Antibody variants against a Methanococcus nitrogen fixation-related protein

A glutamate set among the hydrophobic residues of a β-strand marked the site examined on the target, a nitrogen fixation-related protein from Methanococcus. The binder was an antibody Fv. All structures and changes in binding described here were computed, and none was measured.

Target sequence: MESLKVAIASTDGVNVNMHFGAATHFLIFEIKDNVAEFLEFRENPTKHIKDHTDRWNYALELLKDCGAIFCSRMGDHPKSVLEGKGMKVVMTENTLKDALKEFLTA

Starting Fv: VH: QVQLVQSGAEVKKPGASVKVSCKAFGYIFILSFIHWVRQAPGQGLEWVGWIGPLLDITNYAQKFQGRVTMTRDTSISTAYMELSRLRSDDTAVYYCARLNGKYKSLDIWGQGTMVTVSS VL: DIQMTQSPSSVSASVGDRVTIACRASESSEDPLNWYQQRPGKAPQLLIYAVDKLESGVPSRFSGSGSGTDFTLTINSLQPEDFATYYCQQRYDYRITFGGGTKLEIK

The predicted pose of the binder on its target:
Amino acid sequence: MESLKVAIASTDGVNVNMHFGAATHFLIFEIKDNVAEFLEFRENPTKHIKDHTDRWNYALELLKDCGAIFCSRMGDHPKSVLEGKGMKVVMTENTLKDALKEFLTA
Amino acid sequence: QVQLVQSGAEVKKPGASVKVSCKAFGYIFILSFIHWVRQAPGQGLEWVGWIGPLLDITNYAQKFQGRVTMTRDTSISTAYMELSRLRSDDTAVYYCARLNGKYKSLDIWGQGTMVTVSS
Amino acid sequence: DIQMTQSPSSVSASVGDRVTIACRASESSEDPLNWYQQRPGKAPQLLIYAVDKLESGVPSRFSGSGSGTDFTLTINSLQPEDFATYYCQQRYDYRITFGGGTKLEIK
């Protein structure tokens, strides 16, 4: 089965709890055969990038290998751009477990 | 400091069950597979199975199907392996180990739990 | 499941020798081969991951190589603390197999 990388904006590894624009890192999972495997944290140095367009362009490049992003909120413009590139955007405040379970069964 | 700490040695009679615990420190417990590996005296390493991250999916070696149950309690960062219908050839040291998902390696091991099955 | 054949099962060598341990998988895997060191009475420890990458704190006299189904662990200039049993390991379809082990004895 084909694998899918997903990025999750979470500070605690339990809840999807970060706004896309505020996330300082993303949890990267590889989903294959309904098994989720945590790969890495990816750092997002938002504090060191003052221009808002540069911030989300950096995040776009950071996550270019992912097919989905989970966050609590995302602005309409970044969402439109990411969806235009074929990424699924899931906005939720559920646990990672429940969010991933729902995503895998949709 | 990342570590796995296991429960103490057990002595059991044939036909009993044993439940070994493995408590994690220093990392986000729910994100990683926990594998169980045993080693009979003087023998090599034998994979027993794993409990996976987030979704509590389990996978057991065929030899242990129907006799082993792996669970976890994320509120106390603890994994468990229960082996039932024990027999003398289940005498071994049982290790828990964390799988590093990026490199697919068992990078942190518990100290081991000796389980002795004798009449 | 894959089978991992490790050779030799034991080896005796002198301090300063070069020792090579072979590991052969019955099938190729997308997951990389790893090596573990187990000193007597201790838990195994990760030695080499991703075929050829040294775990933190592992001396440079250890090296790994190989691809496909054939892999080697090499110890250059054997030291007394290298007395241990060495295991290769690979994952296939999320299931783990270890080699049978190689016991390294120092003459």
């Amino acid at each position: 089965m084909e694998s899918l990388k997903v990025a999750i904006a979470s500070t605690d590894g339990v809840n999807v709890n970060m706004h896309f624009g505020a996330a300082t890192h993303f949890l990267i999972f590889e989903i294959k055969d309904n098994v989720a495997e945590f790969l890495e944290f990816r750092e997002n140095p938002t504090k060191h990038i003052k221009d808002h367009t540069d911030r989300w362009n950096y995040a776009l490049e950071l996550l270019k290998d992912c097919g989905a992003i989970f966050c609590s909120r995302m602005g309409d413009h970044p969402k439109s751009v990411l969806e235009g590139k074929g990424m699924k955007v899931v906005m939720t405040e559920n646990t990672l477990k429940d969010a991933l379970k729902e995503f895998l069964t949709a | 400091q990342v570590q796995l700490v296991q429960s103490g040695a057990e002595v059991k009679k044939p036909g009993a069950s044993v439940k070994v615990s493995c408590k994690a420190f220093g990392y986000i417990f729910i994100l990683s597979f926990i594998h169980w590996v045993r080693q009979a005296p003087g023998q090599g390493l034998e994979w027993v199975g794993w409990i996976g991250p987030l979704l509590d999916i389990t996978n057991y070696a065929q030899k242990f199907q129907g006799r082993v149950t792996m669970t976890r309690d994320t509120s106390i960062s603890t994994a468990y392996m229960e082996l039932s219908r024990l027999r003398s050839d289940d005498t071994a040291v049982y290790y828990c180990a964390r799988l590093n998902g990026k490199y697919k390696s068992l990078d942190i091991w518990g100290q081991g739990t000796m389980v002795t099955v004798s009449s | 499941d894959i089978q991992m054949t490790q050779s030799p099962s034991s080896v005796s060598a002198s301090v300063g020798d070069r020792v090579t341990i072979a590991c052969r998988a019955s099938e190729s895997s997308e997951d990389p081969l790893n090596w573990y060191q187990q000193r007597p009475g201790k838990a195994p420890q990760l030695l080499i991951y991703a075929v050829d990458k040294l775990e933190s704190g592992v001396p440079s006299r250890f090296s790994g190589s190989g691809s496909g189904t054939d892999f080697t662990l090499t110890i250059n200039s054997l030291q007394p603390e290298d007395f241990a049993t060495y295991y290769c390991q690979q994952r296939y379809d999320y299931r783990i197999t270890f080699g049978g082990g190689t016991k390294l004895e120092i003459k």

Numbering is sequential along each chain; H: and L: denote the binder's heavy and light chains, and unprefixed residues belong to the target. In the starting model the glutamate, Glu37, formed salt bridges with H:Lys104 and L:Arg91. Aromatic binder residues gathered around nearby Val35, while heavy-chain leucines lay against Phe29, Phe38 and Leu96. Each mutant was made from the running best, initially the starting Fv, and compared with it.

(1) H:K102Y replaced a CDR-H3 lysine that formed a salt bridge with Glu40. The predicted effect on binding was essentially null, and the lysine was retained. The tyrosine rested against Leu39, and H:Ile28 gained contact with Phe41. The new packing may have offset the lost charge pair, or that pair may have contributed little.

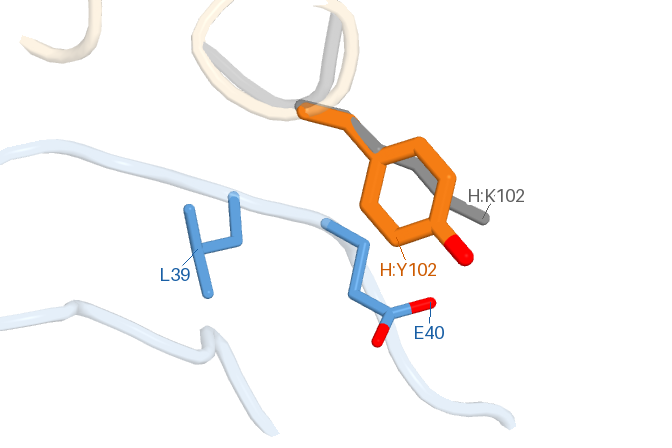
H:K102Y beside target Leu39 and Glu40, with the old side chain in gray, the new one in orange and target residues in blue. Dashes in these pictures mark polar contacts in a single prediction; only those that persist from model to model count as bonds in the text.

(2) H:G101L put a branched side chain on a CDR-H3 glycine that only grazed Glu37, Phe38 and Leu39. In the prediction it seemed to hurt binding severely, and it was set aside. The leucine could not be placed reliably, so no contacts were available to explain the result. Plausibly the loop ran too close to the target strand to admit a large side chain, or needed a backbone conformation that favors glycine.

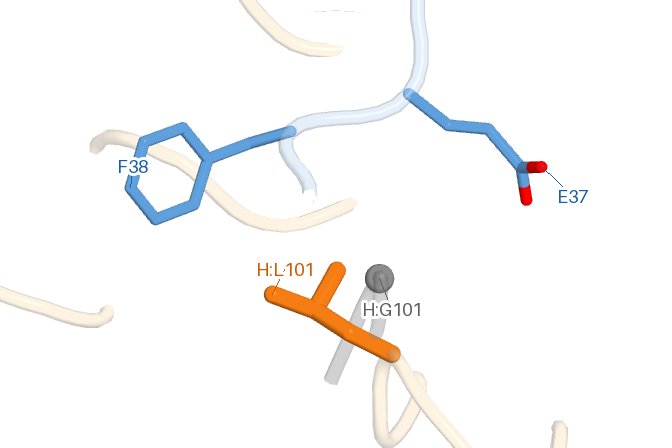
H:G101L with target Glu37 and Phe38.

(3) H:L31F enlarged a CDR-H1 leucine that lay against Phe29 and Phe38. The mutant was predicted to bind on par with the running best and was not kept. The phenylalanine preserved both contacts and also reached Gly13 and Leu27. This hydrophobic patch apparently accommodated either side chain without rewarding the wider coverage.

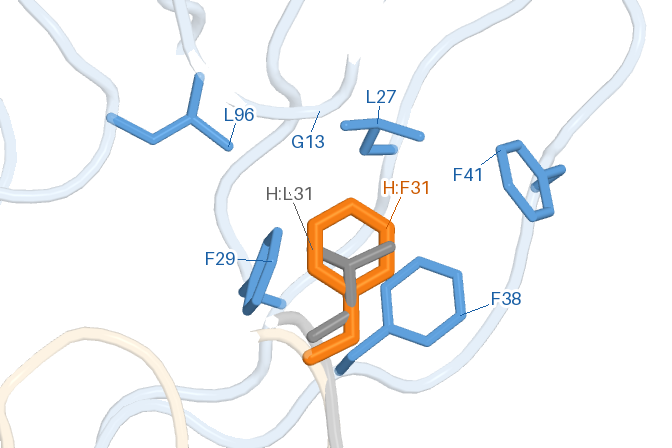
H:L31F with target Gly13, Leu27, Phe29, Phe38, Phe41 and Leu96.

(4) H:F33Y added a hydroxyl to the CDR-H1 ring that sat against Val35 and Glu37. The computed effect on binding was unfavorable, so the phenylalanine stayed. The tyrosine kept those contacts and hydrogen-bonded to the Ala36 backbone. Elsewhere, H:Leu54 reached Lys97 and Leu100, L:Tyr94 hydrogen-bonded to Asp33, and L:Asp93 no longer lay near that aspartate, but H:Trp50 lost its packing against Val35 and H:Lys104 its packing against Glu37. Accommodating the hydroxyl may have shifted the interface at a cost that the gains did not repay.

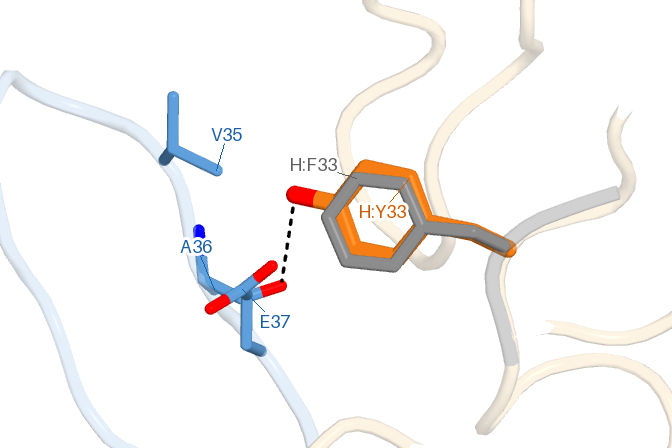
H:F33Y with target Val35, Ala36 and Glu37.

(5) H:S32Y replaced a CDR-H1 serine that had no persistent contact with the target. By computation it seemed to help binding, and the mutant became the running best. The tyrosine settled against Phe38. Its ring probably covered aromatic surface that the short serine could not reach, extending the hydrophobic contact made by neighboring H:Leu31.

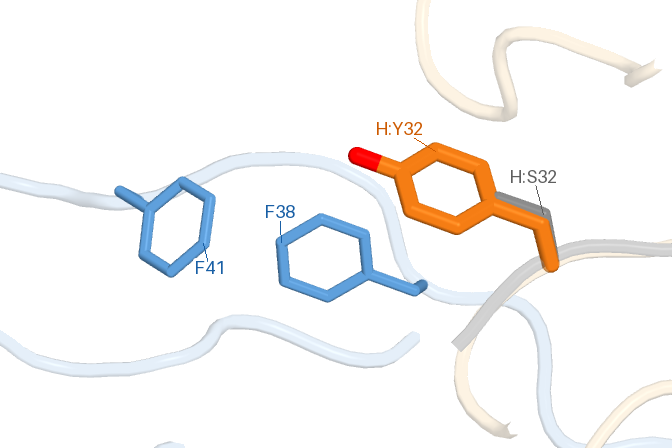
H:S32Y with target Phe38 and Phe41.

(6) L:Y94K exchanged a CDR-L3 tyrosine lying against Val35 for a flexible, positively charged residue. Binding was predicted to be looser than in the running best, and the replacement was dropped. The lysine still touched Val35, but its slender chain was probably a poorer partner for the valine than a broad, rigid ring.

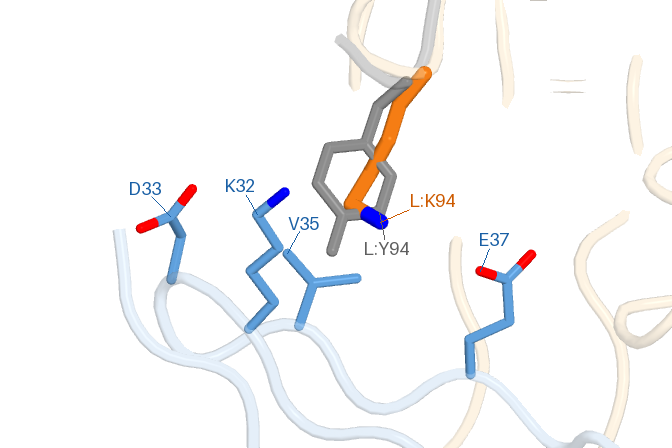
L:Y94K with target Lys32, Asp33, Val35 and Glu37.

(7) L:Y94E put a negative charge in place of the same tyrosine beside Val35. The predicted effect on binding was strongly unfavorable, and the tyrosine remained. The glutamate gave up the valine contact and lay near Asp33. Lost packing combined with repulsion between carboxylates would explain why it fared worse than lysine.

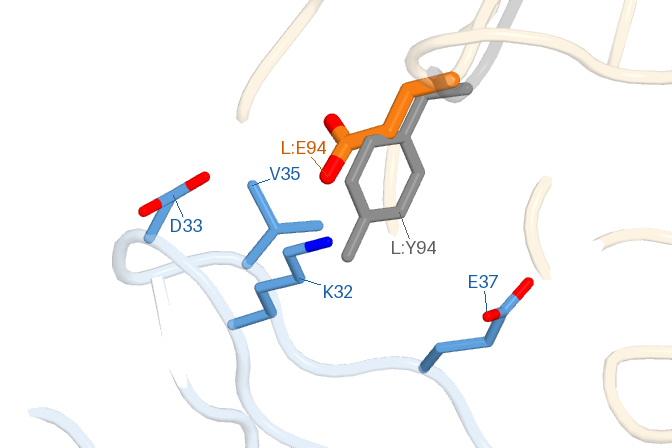
L:Y94E with target Lys32, Asp33, Val35 and Glu37.

(8) H:L31F was made again, now alongside H:Tyr32, where the leucine contacted Leu27, Phe29 and Phe38. It seemed not to matter for modelled binding, and the leucine was retained. The ring kept these partners and added Gly13 and Leu96. As before, leucine appeared to supply most of what this patch could reward.

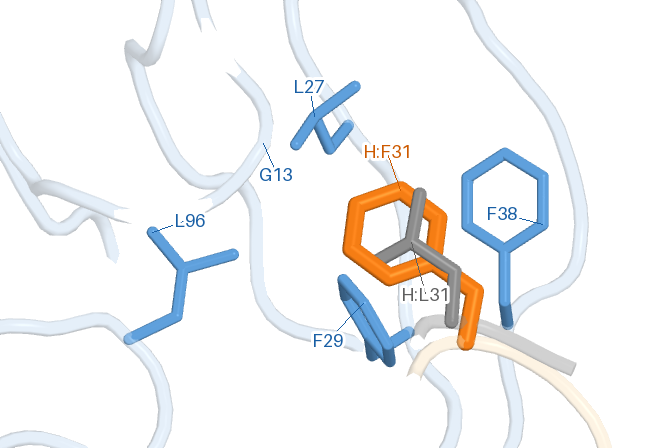
H:L31F with target Gly13, Leu27, Phe29, Phe38 and Leu96.

(9) H:L99W replaced a CDR-H3 leucine that had only marginal contact with Glu37. The mutant was predicted to bind more tightly than the running best and took its place. The tryptophan hydrogen-bonded to Glu37, while H:Leu31 reached Phe41 and H:Leu54 reached Leu100. H:Lys104 gained a salt bridge with Glu30 and ceased to pack against Glu37, although their charge pairing persisted. The indole NH offered the carboxylate a donor that leucine lacks, which probably contributed along with the surrounding adjustments.

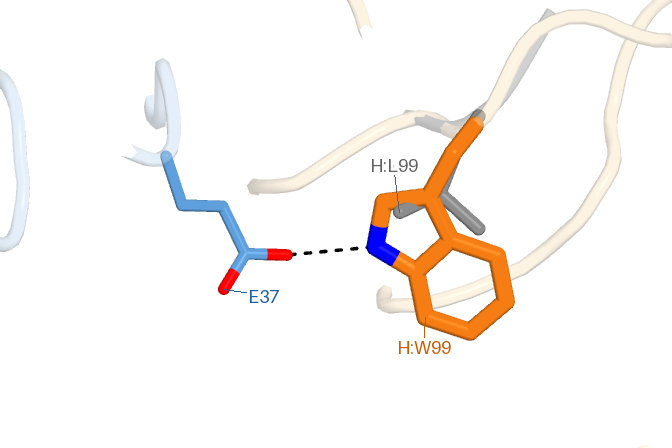
H:L99W with target Glu37.

(10) L:D93N neutralized a CDR-L3 aspartate that lay close to the like-charged Asp33. The computed effect on binding was negligible, and the replacement was not carried forward. The asparagine made no lasting contact with the target. The repulsion it removed may have been weak, as is common between charges screened by water.

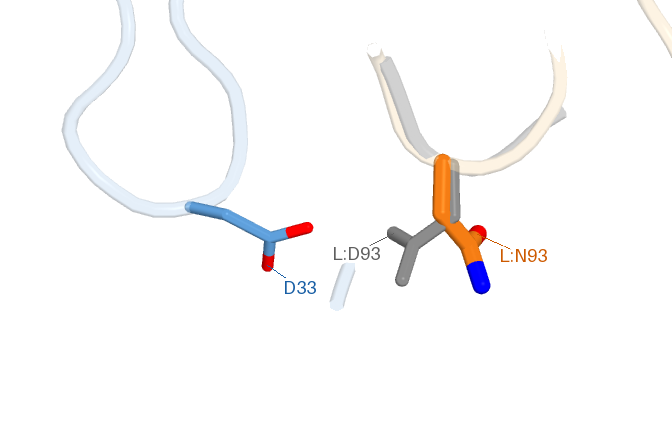
L:D93N with target Asp33.

(11) L:R91Y substituted an aromatic residue for the CDR-L3 arginine that formed a salt bridge with Glu37. In the model this seemed to hurt binding, and the running best was unchanged. The tyrosine only brushed the glutamate. A neutral ring apparently could not make up for the loss of a long, positively charged partner.

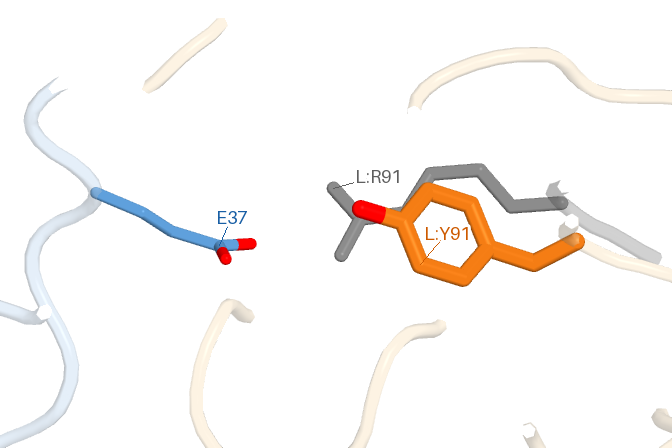
L:R91Y with target Glu37.

(12) L:R91H replaced the same arginine, still paired with Glu37, by histidine. The mutant was computed to bind more loosely than the running best and was discarded. Histidine held no stable contact with the target, and renewed packing of H:Lys104 against Glu37 did not compensate. Because histidine is shorter and mostly uncharged at neutral pH, both replacements here suggested a need for arginine's reach and charge.

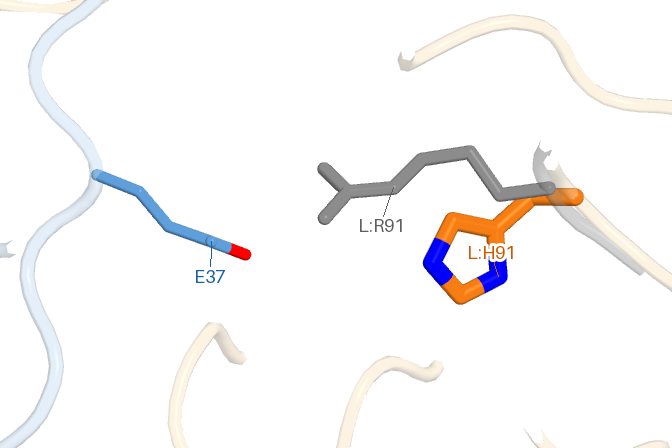
L:R91H with target Glu37.

(13) H:K102L put an aliphatic residue in place of the CDR-H3 lysine paired with Glu40. The predicted effect on binding was about null, so the lysine stayed. Like the earlier tyrosine, the leucine lay against Leu39. The position appeared to be served about equally by a salt bridge or by nonpolar contact with the adjacent strand residue.

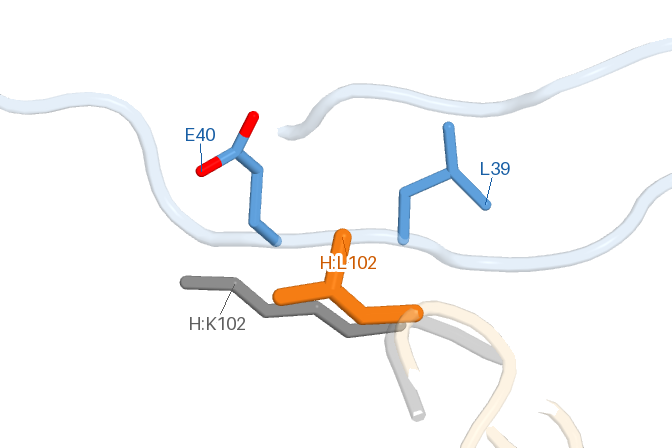
H:K102L with target Leu39 and Glu40.

(14) H:I57T introduced a smaller, polar side chain at a CDR-H2 isoleucine that skimmed Asn34. It seemed to help predicted binding and was incorporated into the running best. The threonine itself scarcely touched Asn34, so its own contacts did not explain the gain. However, H:Leu54 now met Ala36, and H:Leu55 met Asn34 and Val35, suggesting that the loop had settled more closely against the target.

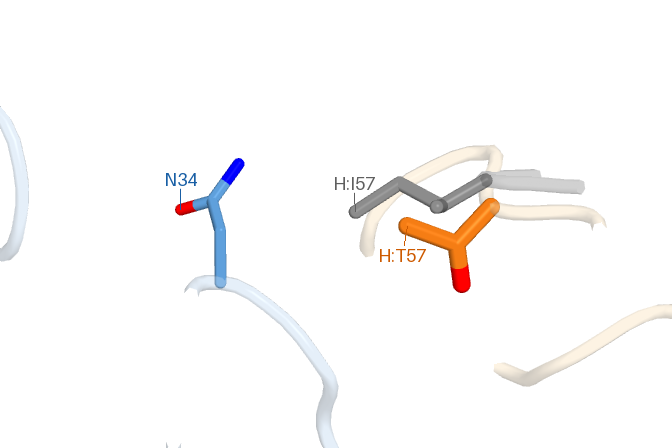
H:I57T with target Asn34.

(15) H:G101Q placed a long, polar side chain on the CDR-H3 glycine that lightly contacted Glu37, Phe38 and Leu39. Binding was predicted to be far looser than in the running best, and the glycine was kept. The glutamine merely grazed Glu37 and Phe38. In CDR-H1, H:Ile30 parted from Val14, H:Leu31 from Leu27 and H:Tyr32 from Phe38. In CDR-H2, H:Pro53 gained packing against Ala36 and H:Asp56 against Lys97, and H:Thr57 hydrogen-bonded to the Asn34 backbone. This pattern suggested that the Fv had tilted. Since leucine had also been costly, bulk or backbone geometry was a likelier cause than polarity.

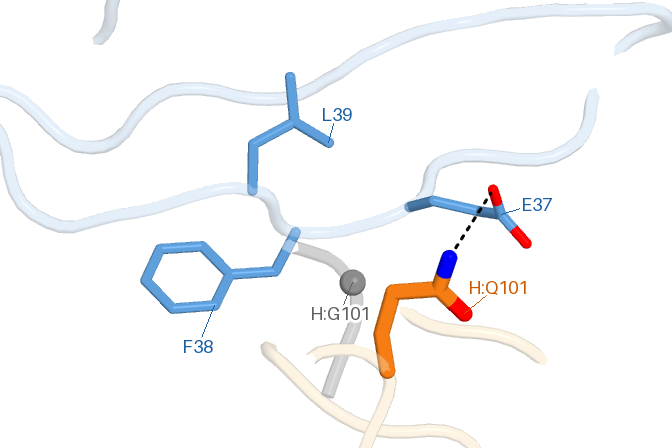
H:G101Q with target Glu37, Phe38 and Leu39.

(16) H:F33A removed the CDR-H1 ring that rested against Val35 and Glu37. It seemed to make little difference to computed binding and was not adopted. The alanine had no sustained target contact, but H:Trp99 now packed against Glu37, and H:Lys102 traded its backbone hydrogen bond with Leu39 for packing against that residue. Neighbors may have compensated for the missing ring. Removal thus appeared easier to absorb than an added hydroxyl, although the tyrosine had been tried in an earlier background.

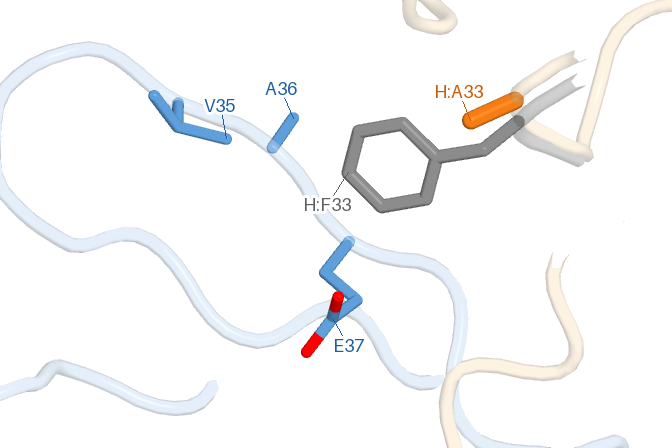
H:F33A with target Val35, Ala36 and Glu37.

The best design overall was mutant 14, which carried H:S32Y, H:I57T and H:L99W. It was predicted to bind far better than the starting Fv, and its interface was modelled with confidence.

Final Fv: VH: QVQLVQSGAEVKKPGASVKVSCKAFGYIFILYFIHWVRQAPGQGLEWVGWIGPLLDTTNYAQKFQGRVTMTRDTSISTAYMELSRLRSDDTAVYYCARWNGKYKSLDIWGQGTMVTVSS VL: DIQMTQSPSSVSASVGDRVTIACRASESSEDPLNWYQQRPGKAPQLLIYAVDKLESGVPSRFSGSGSGTDFTLTINSLQPEDFATYYCQQRYDYRITFGGGTKLEIK

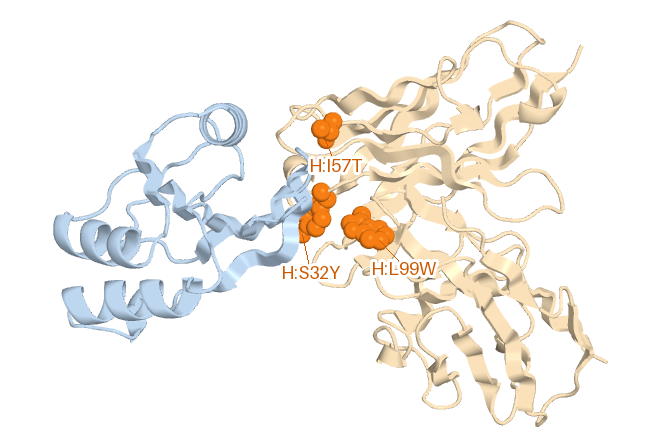
The whole final complex, with the target in pale blue, the binder in pale orange and the side chains that differ from the start as orange spheres.

Taken together, the predictions favored a binder that supplied Glu37 with positive charge and hydrogen-bond donors while covering the nonpolar surface around it. At the glutamate, they preferred arginine at L:91 to tyrosine or histidine, and tryptophan at H:99 to leucine. On either side, they preferred aromatic rings, with H:Tyr32 against Phe38 and L:Tyr94 against Val35. In CDR-H2 they favored threonine at H:57, accompanied by broader packing of H:Leu54 and H:Leu55, which spanned the target's strand and helix residues. H:Trp50 against Val35, H:Lys104 paired with Glu30 and Glu37, and H:Asp56 paired with Lys97 and Lys101 also belonged to the modelled interface, but were never varied.

The predictions were permissive elsewhere, accepting leucine or phenylalanine at H:31, phenylalanine or alanine at H:33, lysine, tyrosine or leucine at H:102, and aspartate or asparagine at L:93; added contacts alone did not ensure better predicted binding. They disfavored tyrosine at H:33, lysine at L:94 and loss of the L:Arg91 salt bridge. Most strongly, they favored keeping negative charge away from L:94, near Asp33, and keeping glycine rather than a bulky residue at H:101, where CDR-H3 passed the target strand.